Substitutions in a minibinder against a carboxymuconolactone decarboxylase family protein

A leucine set among charged helical residues marked the site on the target, a bacterial carboxymuconolactone decarboxylase family protein. The binder was an 86-residue helical minibinder. All structures and effects described here were predicted computationally, and none was tested by experiment.

Target sequence: MGSAYKPFSEAELERGRAMFLRIFGPDYGAELCEQLDQNDFNRQLMTRIAPEVWDQEVVDLKTMILCAIGIVTAARHDVGYFVRAGIHHGITREEMEAVIMLAGLEAGFPSAGEARRRLDEAYAAHQIMLDRLESDP

Starting binder sequence: SRRRYVYERYMRFIRIVDKAVDTDDGSNAGLVERIRELLRRLDRALRELEAGGDFKRLRREIKRLGREITELFEEYARRAARQRRQ

Folding the sequences together gives this model.
């Protein structure tokens, strides 16, 4: 009888890393890959769980990200990760707001209110970063 | 500094992709060579950035190379997964 986690093959590690780089971009995605590569629980998410859900072509990636924003809004979790993914893929603020409002209609307005605040925070942080990157003292 | 911030984040990206393609057994030699060429160009752009090169031009080039490498790396990972199922 082996351990609770089978050893991670290089192929499944690389599949997971490629998926996170694709969803979140080369800079933020690389940071997430390293954060997830901290223990076997997180590695299992990165390699065996997330890619089995996201590595599909039935629904295009932008639509999957919008769905994730809706689901996380309804669950009252922090949407910030998927807002960053949305920004990376050119999803507009207005598109993400529309999905948040839909989640609010179907799951309750307090959820939409919280997600709206997190969206505003993510865009403010993103804008501050852009300003710093474009303005070298 | 903004230059150090960009440098460190994209060097992390390079290390992840480079480590991955270094494990290829030759089955994807053409794709791996294309990825390696783009990694070399990205590395040069990052070093030029640290050395004081034109920030706006280099940041634009770095982002473009990052997107291209990510697309090729995704294709590499797909091929590697299929090959292990055969």
């Amino acid at each position: 009888m082996g351990s609770a986690y089978k050893p991670f093959s290089e192929a499944e590690l690389e599949r997971g890393r490629a998926m996170f780089l694709r969803i979140f971009g080369p800079d933020y995605g690389a940071e997430l890959c390293e954060q997830l590569d901290q223990n076997d629980f997180n590695r299992q998410l990165m390699t065996r769980i997330a890619p089995e859900v996201w590595d599909q072509e039935v629904v295009d990636l932008k639509t999957m990200i919008l769905c994730a924003i809706g689901i996380v809004t309804a669950a009252r979790h922090d949407v910030g990760y998927f807002v960053r993914a949305g920004i990376h893929h050119g999803i507009t603020r207005e598109e993400m707001e529309a999905v948040i409002m839909l989640a609010g209609l179907e799951a309750g307005f307090p959820s939409a209110g919280e997600a709206r605040r997190r969206l505003d925070e993510a865009y403010a942080a993103h804008q501050i970063m852009l300003d710093r990157l474009e303005s070298d003292p | 500094s903004r230059r150090r911030y960009v440098y460190e984040r994209y060097m992390r990206f390079i290390r992840i992709v480079d480590k991955a393609v270094d494990t290829d057994d030759g089955s994807n030699a053409g794709l791996v060579e294309r990825i390696r060429e783009l990694l070399r160009r990205l590395d040069r752009a990052l070093r030029e950035l640290e050395a004081g090169g034109d920030f706006k031009r280099l940041r634009r080039e770095i982002k473009r190379l990052g997107r291209e490498i990510t697309e090729l790396f995704e294709e590499y990972a797909r091929r590697a997964a299929r090959q292990r199922r055969q």

In the starting model, binder Phe13 (helix 1), Thr70 and Phe73 (helix 3) surrounded that leucine, target Leu21. Binder Arg9, Arg12 and Glu74 formed salt bridges with target Glu31, Glu34 and Arg22, respectively. Each design was made from, and compared with, the best one so far, termed the reference.

(1) With arginine 15 changed to phenylalanine and phenylalanine 73 to histidine, the binder's predicted hold loosened greatly. In the reference, Arg15 on helix 1 only grazed target Glu34, whereas Phe73 lay against target Ala18 and Leu21. The variant could not be placed reliably. A polar imidazole may suit that nonpolar patch poorly, but the two substitutions were not separated.

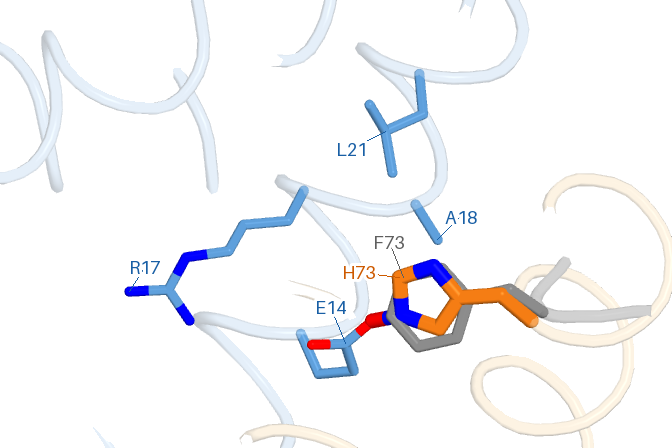
Phenylalanine 73 to histidine near target Ala18 and Leu21, with the old side chain gray, the new one orange and target residues blue. Each close-up shows one of several predicted models, with close polar atoms joined by dashes; the text follows the consensus of the predictions, so the two can differ.

(2) After substitution of threonine 70 to glutamine, the binder was predicted to bind more loosely. Thr70 had rested against target Leu21 and Arg22, and no dependable arrangement emerged for glutamine. A longer, flexible amide may have fitted this spot less well than compact threonine.

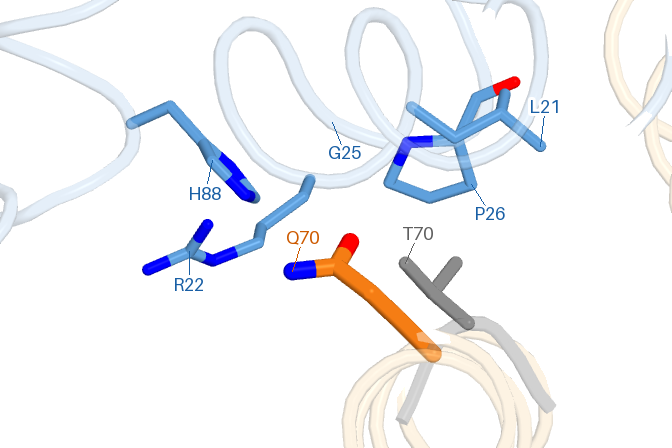
Threonine 70 to glutamine, with target Leu21, Arg22 and Pro26.

(3) Our calculations indicated that glutamate 74 to aspartate disfavored complex formation. Glu74 on helix 3 had both lain along target Arg22 and paired with its charge; the variant's placement was uncertain. Aspartate keeps the charge with one methylene fewer, suggesting that reach or nonpolar surface mattered.

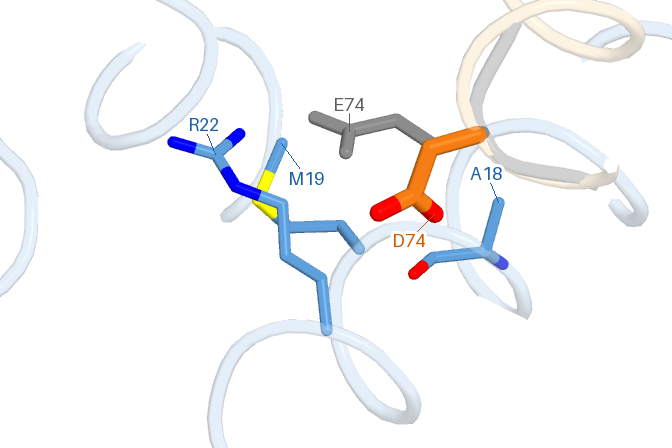
Glutamate 74 to aspartate, overlaid on the reference pose, with target Ala18, Met19 and Arg22.

(4) The arginine 9 to tyrosine mutant was classified computationally as strongly affinity-reducing. Arg9 on helix 1 had touched target Asp27 and formed a salt bridge with Glu31. No trustworthy complex was obtained, but a neutral aromatic ring presumably could not replace a positive charge beside these acids.

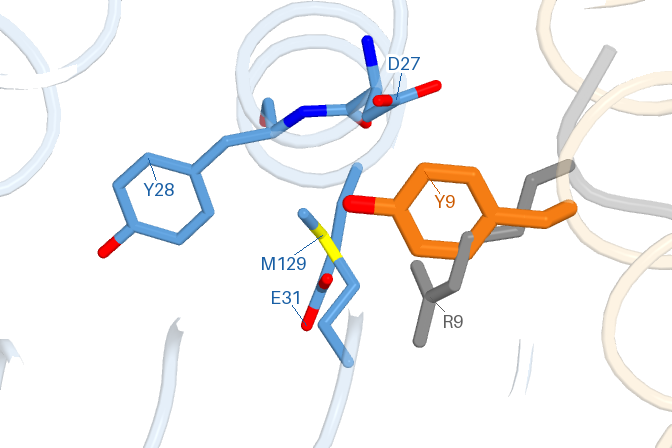
Arginine 9 to tyrosine, with target Asp27, Tyr28 and Glu31.

(5) With alanine 20 changed to serine, the predicted hold tightened greatly. Ala20 on helix 1 had contacted target Glu14, whereas serine hydrogen-bonded to target Arg17. The hydroxyl probably helped by offering the arginine a polar partner while adding little bulk. This design became the reference.

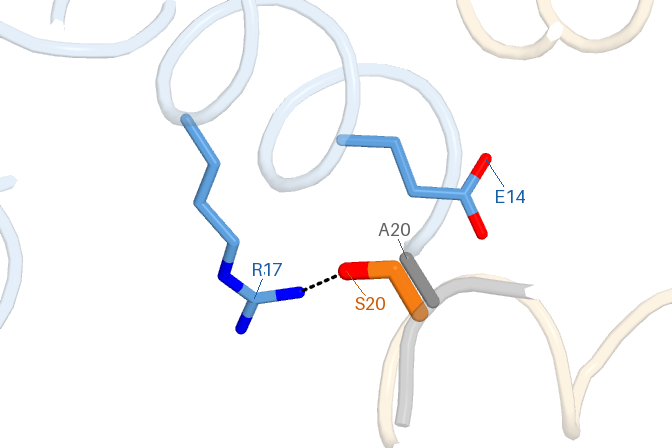
Alanine 20 to serine, with target Glu14 and Arg17.

(6) After substitution of arginine 12 to lysine and threonine 70 to tryptophan, predicted binding was much looser. Arg12 on helix 1 had stretched across target Ala30, Glu31 and Glu34, pairing with the last, and Thr70 had touched Leu21. The model settled on no clear binding mode. Loss of the broad guanidinium group, crowding by the indole, or both could have been responsible.

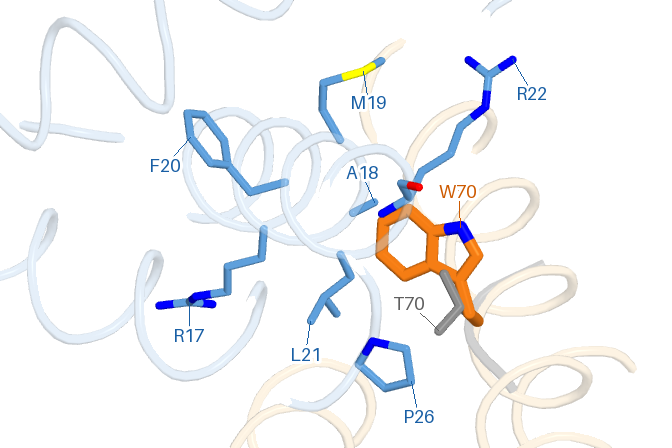
Threonine 70 to tryptophan, overlaid on the reference pose, with target Ala18, Leu21 and Arg22.

(7) Our calculations indicated that arginine 3 to leucine with alanine 77 to leucine strongly disfavored complex formation. Arg3 on helix 1 had no persistent target contact, while Ala77 on helix 3 sat against target Glu14. Leucine may have been too large there, although the variant's geometry was unresolved and neither substitution was tried alone.

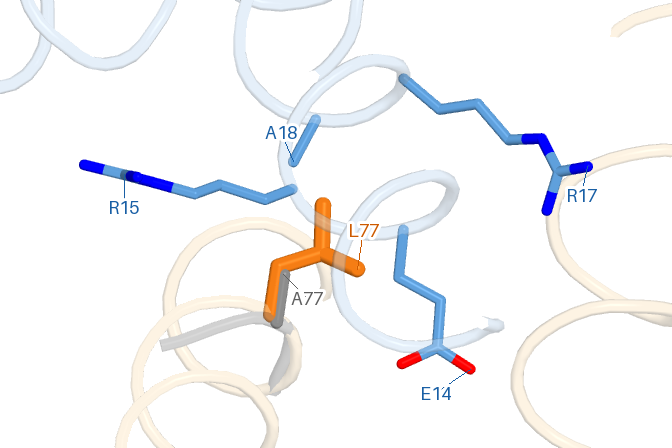
Alanine 77 to leucine, overlaid on the reference pose, with target Glu14, Arg15 and Ala18.

(8) The threonine 70 to aspartate mutant was predicted to be strongly affinity-reducing and gave no reliable complex. Aspartate would put a charge where threonine had met the hydrocarbon side chain of target Leu21. Together with the glutamine and tryptophan designs, this suggested a preference for a small, uncharged residue.

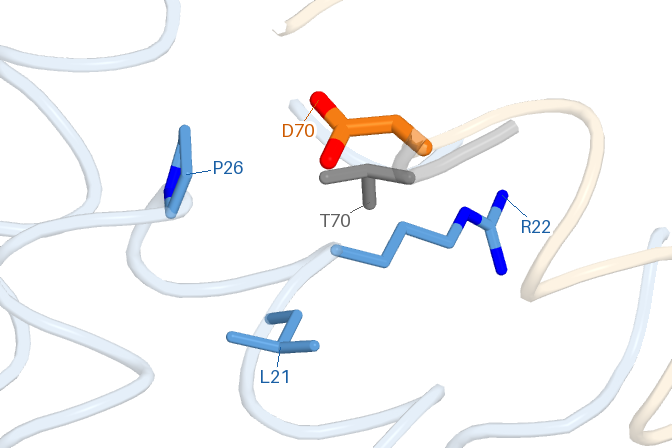
Threonine 70 to aspartate, overlaid on the reference pose, with target Leu21, Arg22 and Pro26.

(9) With arginine 12 changed to tryptophan and arginine 85 to methionine, the modelled hold loosened greatly. Trp12 still lay against target Glu31 and Glu34 but lost the Ala30 contact and the Glu34 salt bridge. At the end of helix 3, Met85 removed a like charge near target Arg15 and made no lasting contact. Since that should have eased repulsion, position 12 was the likelier cause.

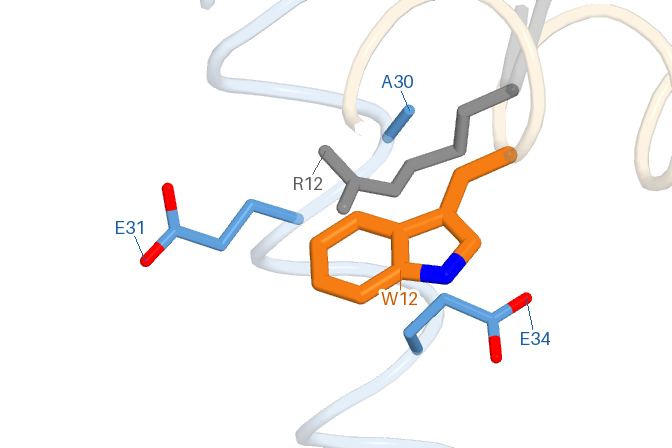
Arginine 12 to tryptophan, with target Ala30, Glu31 and Glu34.

(10) After substitution of phenylalanine 55 to tryptophan and glutamate 74 to glutamine, the binder was expected to bind more loosely. Trp55 on helix 3 kept the contact with target Leu133 and added a hydrogen bond to its backbone. Gln74 touched target Arg22 without the former salt bridge, and hydrogen-bonded to target Asp55, previously a nearby like charge. Binder Arg78 gained a salt bridge with target Glu57. These mostly favorable-looking changes did not explain the decline.

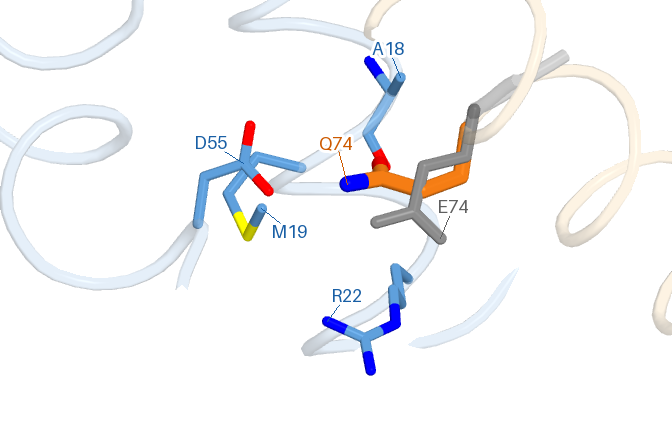
Glutamate 74 to glutamine, with target Arg22 and Asp55.

(11) Our calculations indicated that arginine 59 to leucine with arginine 84 to alanine favored complex formation. Both positions lay on helix 3. Leu59 contacted target Leu133 as arginine had, plausibly as a better nonpolar match. Ala84 gave up a salt bridge with target Glu14 and kept only a marginal contact with Ala11, while binder Arg9 gained packing against target Glu31. Neither substitution could be credited alone, and both entered the reference.

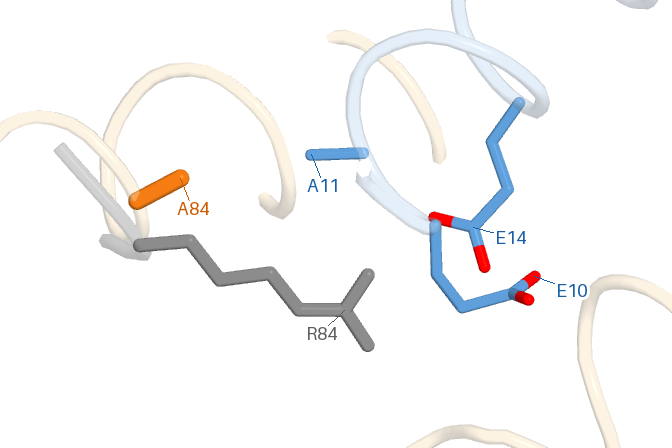
Arginine 84 to alanine, with target Glu10, Ala11 and Glu14.

(12) The mutant combining tyrosine 5 to arginine, phenylalanine 55 to isoleucine and glutamate 74 to glutamine was classified computationally as affinity-reducing. Position 5 on helix 1 lost its contact with target Met129, Ile55 only brushed Leu133 and its neighbors, and Gln74 touched Arg22 without charge pairing. Binder Thr70 gained contact with target Arg22, but binder Arg2 lost its hydrogen bond to Leu133 and Arg9 its bridge to Glu31. Poorer coverage of target Met129 and Leu133 may have contributed.

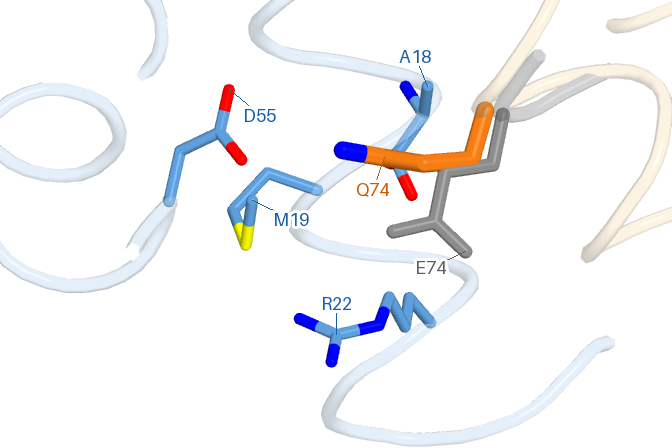
Glutamate 74 to glutamine, with target Ala18, Met19, Arg22 and Asp55.

(13) With phenylalanine 13 changed to asparagine, the predicted hold stayed about the same. Phe13 had covered target Leu21 and Pro26. The variant adopted a different pose, in which Asn13 hydrogen-bonded to the backbone of target Gly104, Leu105 and Phe109 and lay against Gly108 and Phe109. The tie therefore did not show that asparagine suited the original patch, and the reference was retained.

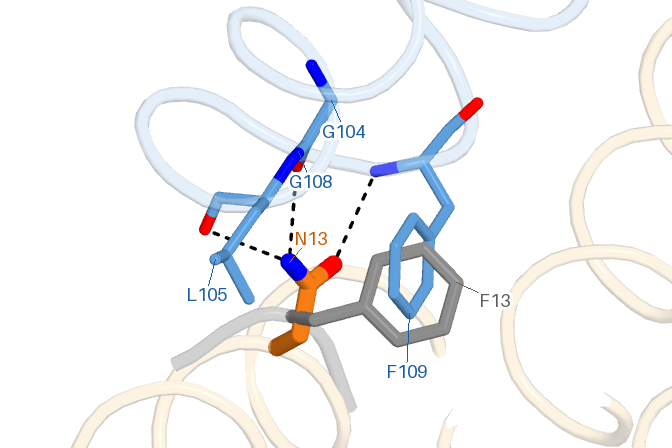
Phenylalanine 13 to asparagine, with the old binder overlaid on the new pose beside target Gly104, Leu105, Gly108 and Phe109.

(14) After substitution of isoleucine 16 to valine, glutamate 50 to leucine and glutamate 74 to valine, predicted binding was tighter. Val16 on helix 1 kept contacts with target Arg17 and Ala30 and added Cys33. Position 50 on helix 2 had no stable target contact before or after. Val74 lost the salt bridge but packed against target Ala18 and Arg22, suggesting that nonpolar contact could stand in for charge. Elsewhere, binder Lys19 came to rest on target Arg17 and binder Arg78 paired with Glu57, while binder Arg9 and Leu59 lost packing against Glu31 and Leu133, respectively. All three substitutions were carried forward, their individual shares unknown.

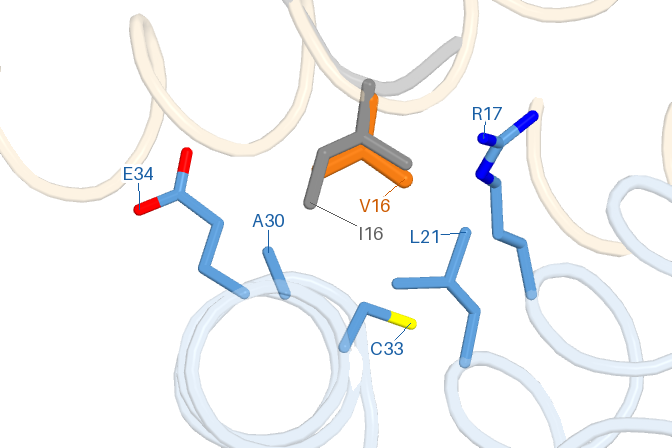
Isoleucine 16 to valine, with target Arg17, Ala30 and Cys33.

(15) Our calculations indicated that arginine 12 to phenylalanine, tyrosine 76 to phenylalanine and arginine 78 to proline together strongly disfavored complex formation. The binder shifted, and Phe12 met target Arg17, Leu21, Ala30 and Cys33, with no bridge to Glu34. On helix 3, Phe76 lost contact with target Glu14, and Pro78 touched Glu57 without arginine's salt bridges to Asp55 and Glu57. Binder Arg9 and Arg15 also lost bridges to target Asp27 and Glu34. Lost charge pairing and helix disruption by proline were both plausible causes.

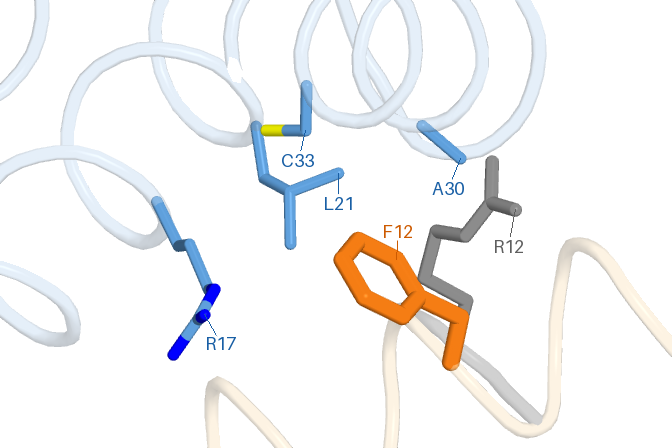
Arginine 12 to phenylalanine, with the old binder overlaid on the new pose beside target Arg17, Leu21, Ala30 and Cys33.

(16) The mutant combining valine 16 to isoleucine and lysine 19 to arginine was predicted to be roughly affinity-neutral and was not adopted. Ile16 kept target Arg17 and Ala30 but lost Cys33. Arg19 on helix 1, like lysine, paired with target Asp37 near the like charge of Arg17, though it no longer packed against that residue. Binder Arg2 lost contact with target Pro137, and binder Arg15 its bridge to Glu34. Both conservative exchanges appeared tolerated, unless their effects cancelled.

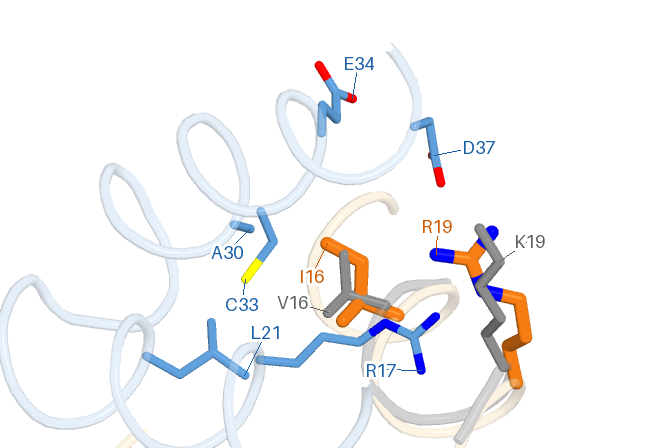
Valine 16 to isoleucine and lysine 19 to arginine, with target Arg17, Ala30, Cys33 and Asp37.

Design 14 was the best overall, with a confidently modelled interface and far better predicted binding than the start. It carried Val16, Ser20, Leu50, Leu59, Val74 and Ala84.

Final binder sequence: SRRRYVYERYMRFIRVVDKSVDTDDGSNAGLVERIRELLRRLDRALRELLAGGDFKRLLREIKRLGREITELFVEYARRAARQARQ

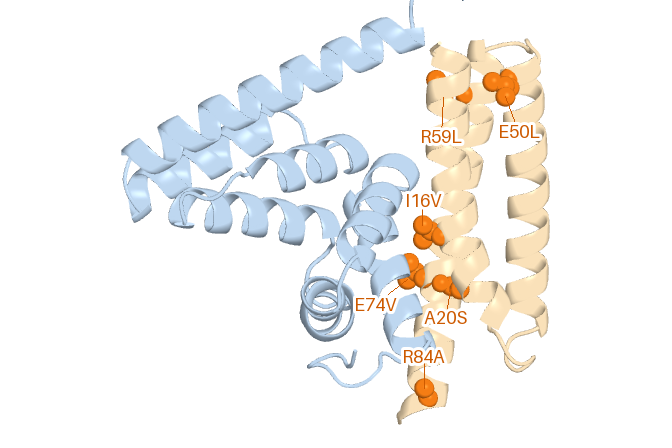
The final complex, with the target pale blue, the binder pale orange and side chains differing from the start as orange spheres.

Overall, the predictions favored nonpolar packing around target Leu21, bordered by positive binder charges. The center used a compact, neutral Thr70 and the aromatic Phe13 and Phe73, with valine acceptable at position 74. Binder Arg9 and Arg12 served the acidic stretch of target Asp27, Glu31 and Glu34, a basic residue at 19 met Asp37, and Arg78 met Asp55 and Glu57. A small hydroxyl at binder position 20, facing target Arg17, gave the only gain traced to a single substitution. At the edge, binder Tyr5 and Phe55 covered target Met129 and Leu133. The predictions disfavored longer or charged residues at 70, aspartate at 74 and tyrosine at 9. Less certainly, because they came in combinations, replacing Arg12 or introducing histidine at 73, leucine at 77 or proline at 78 was also disfavored.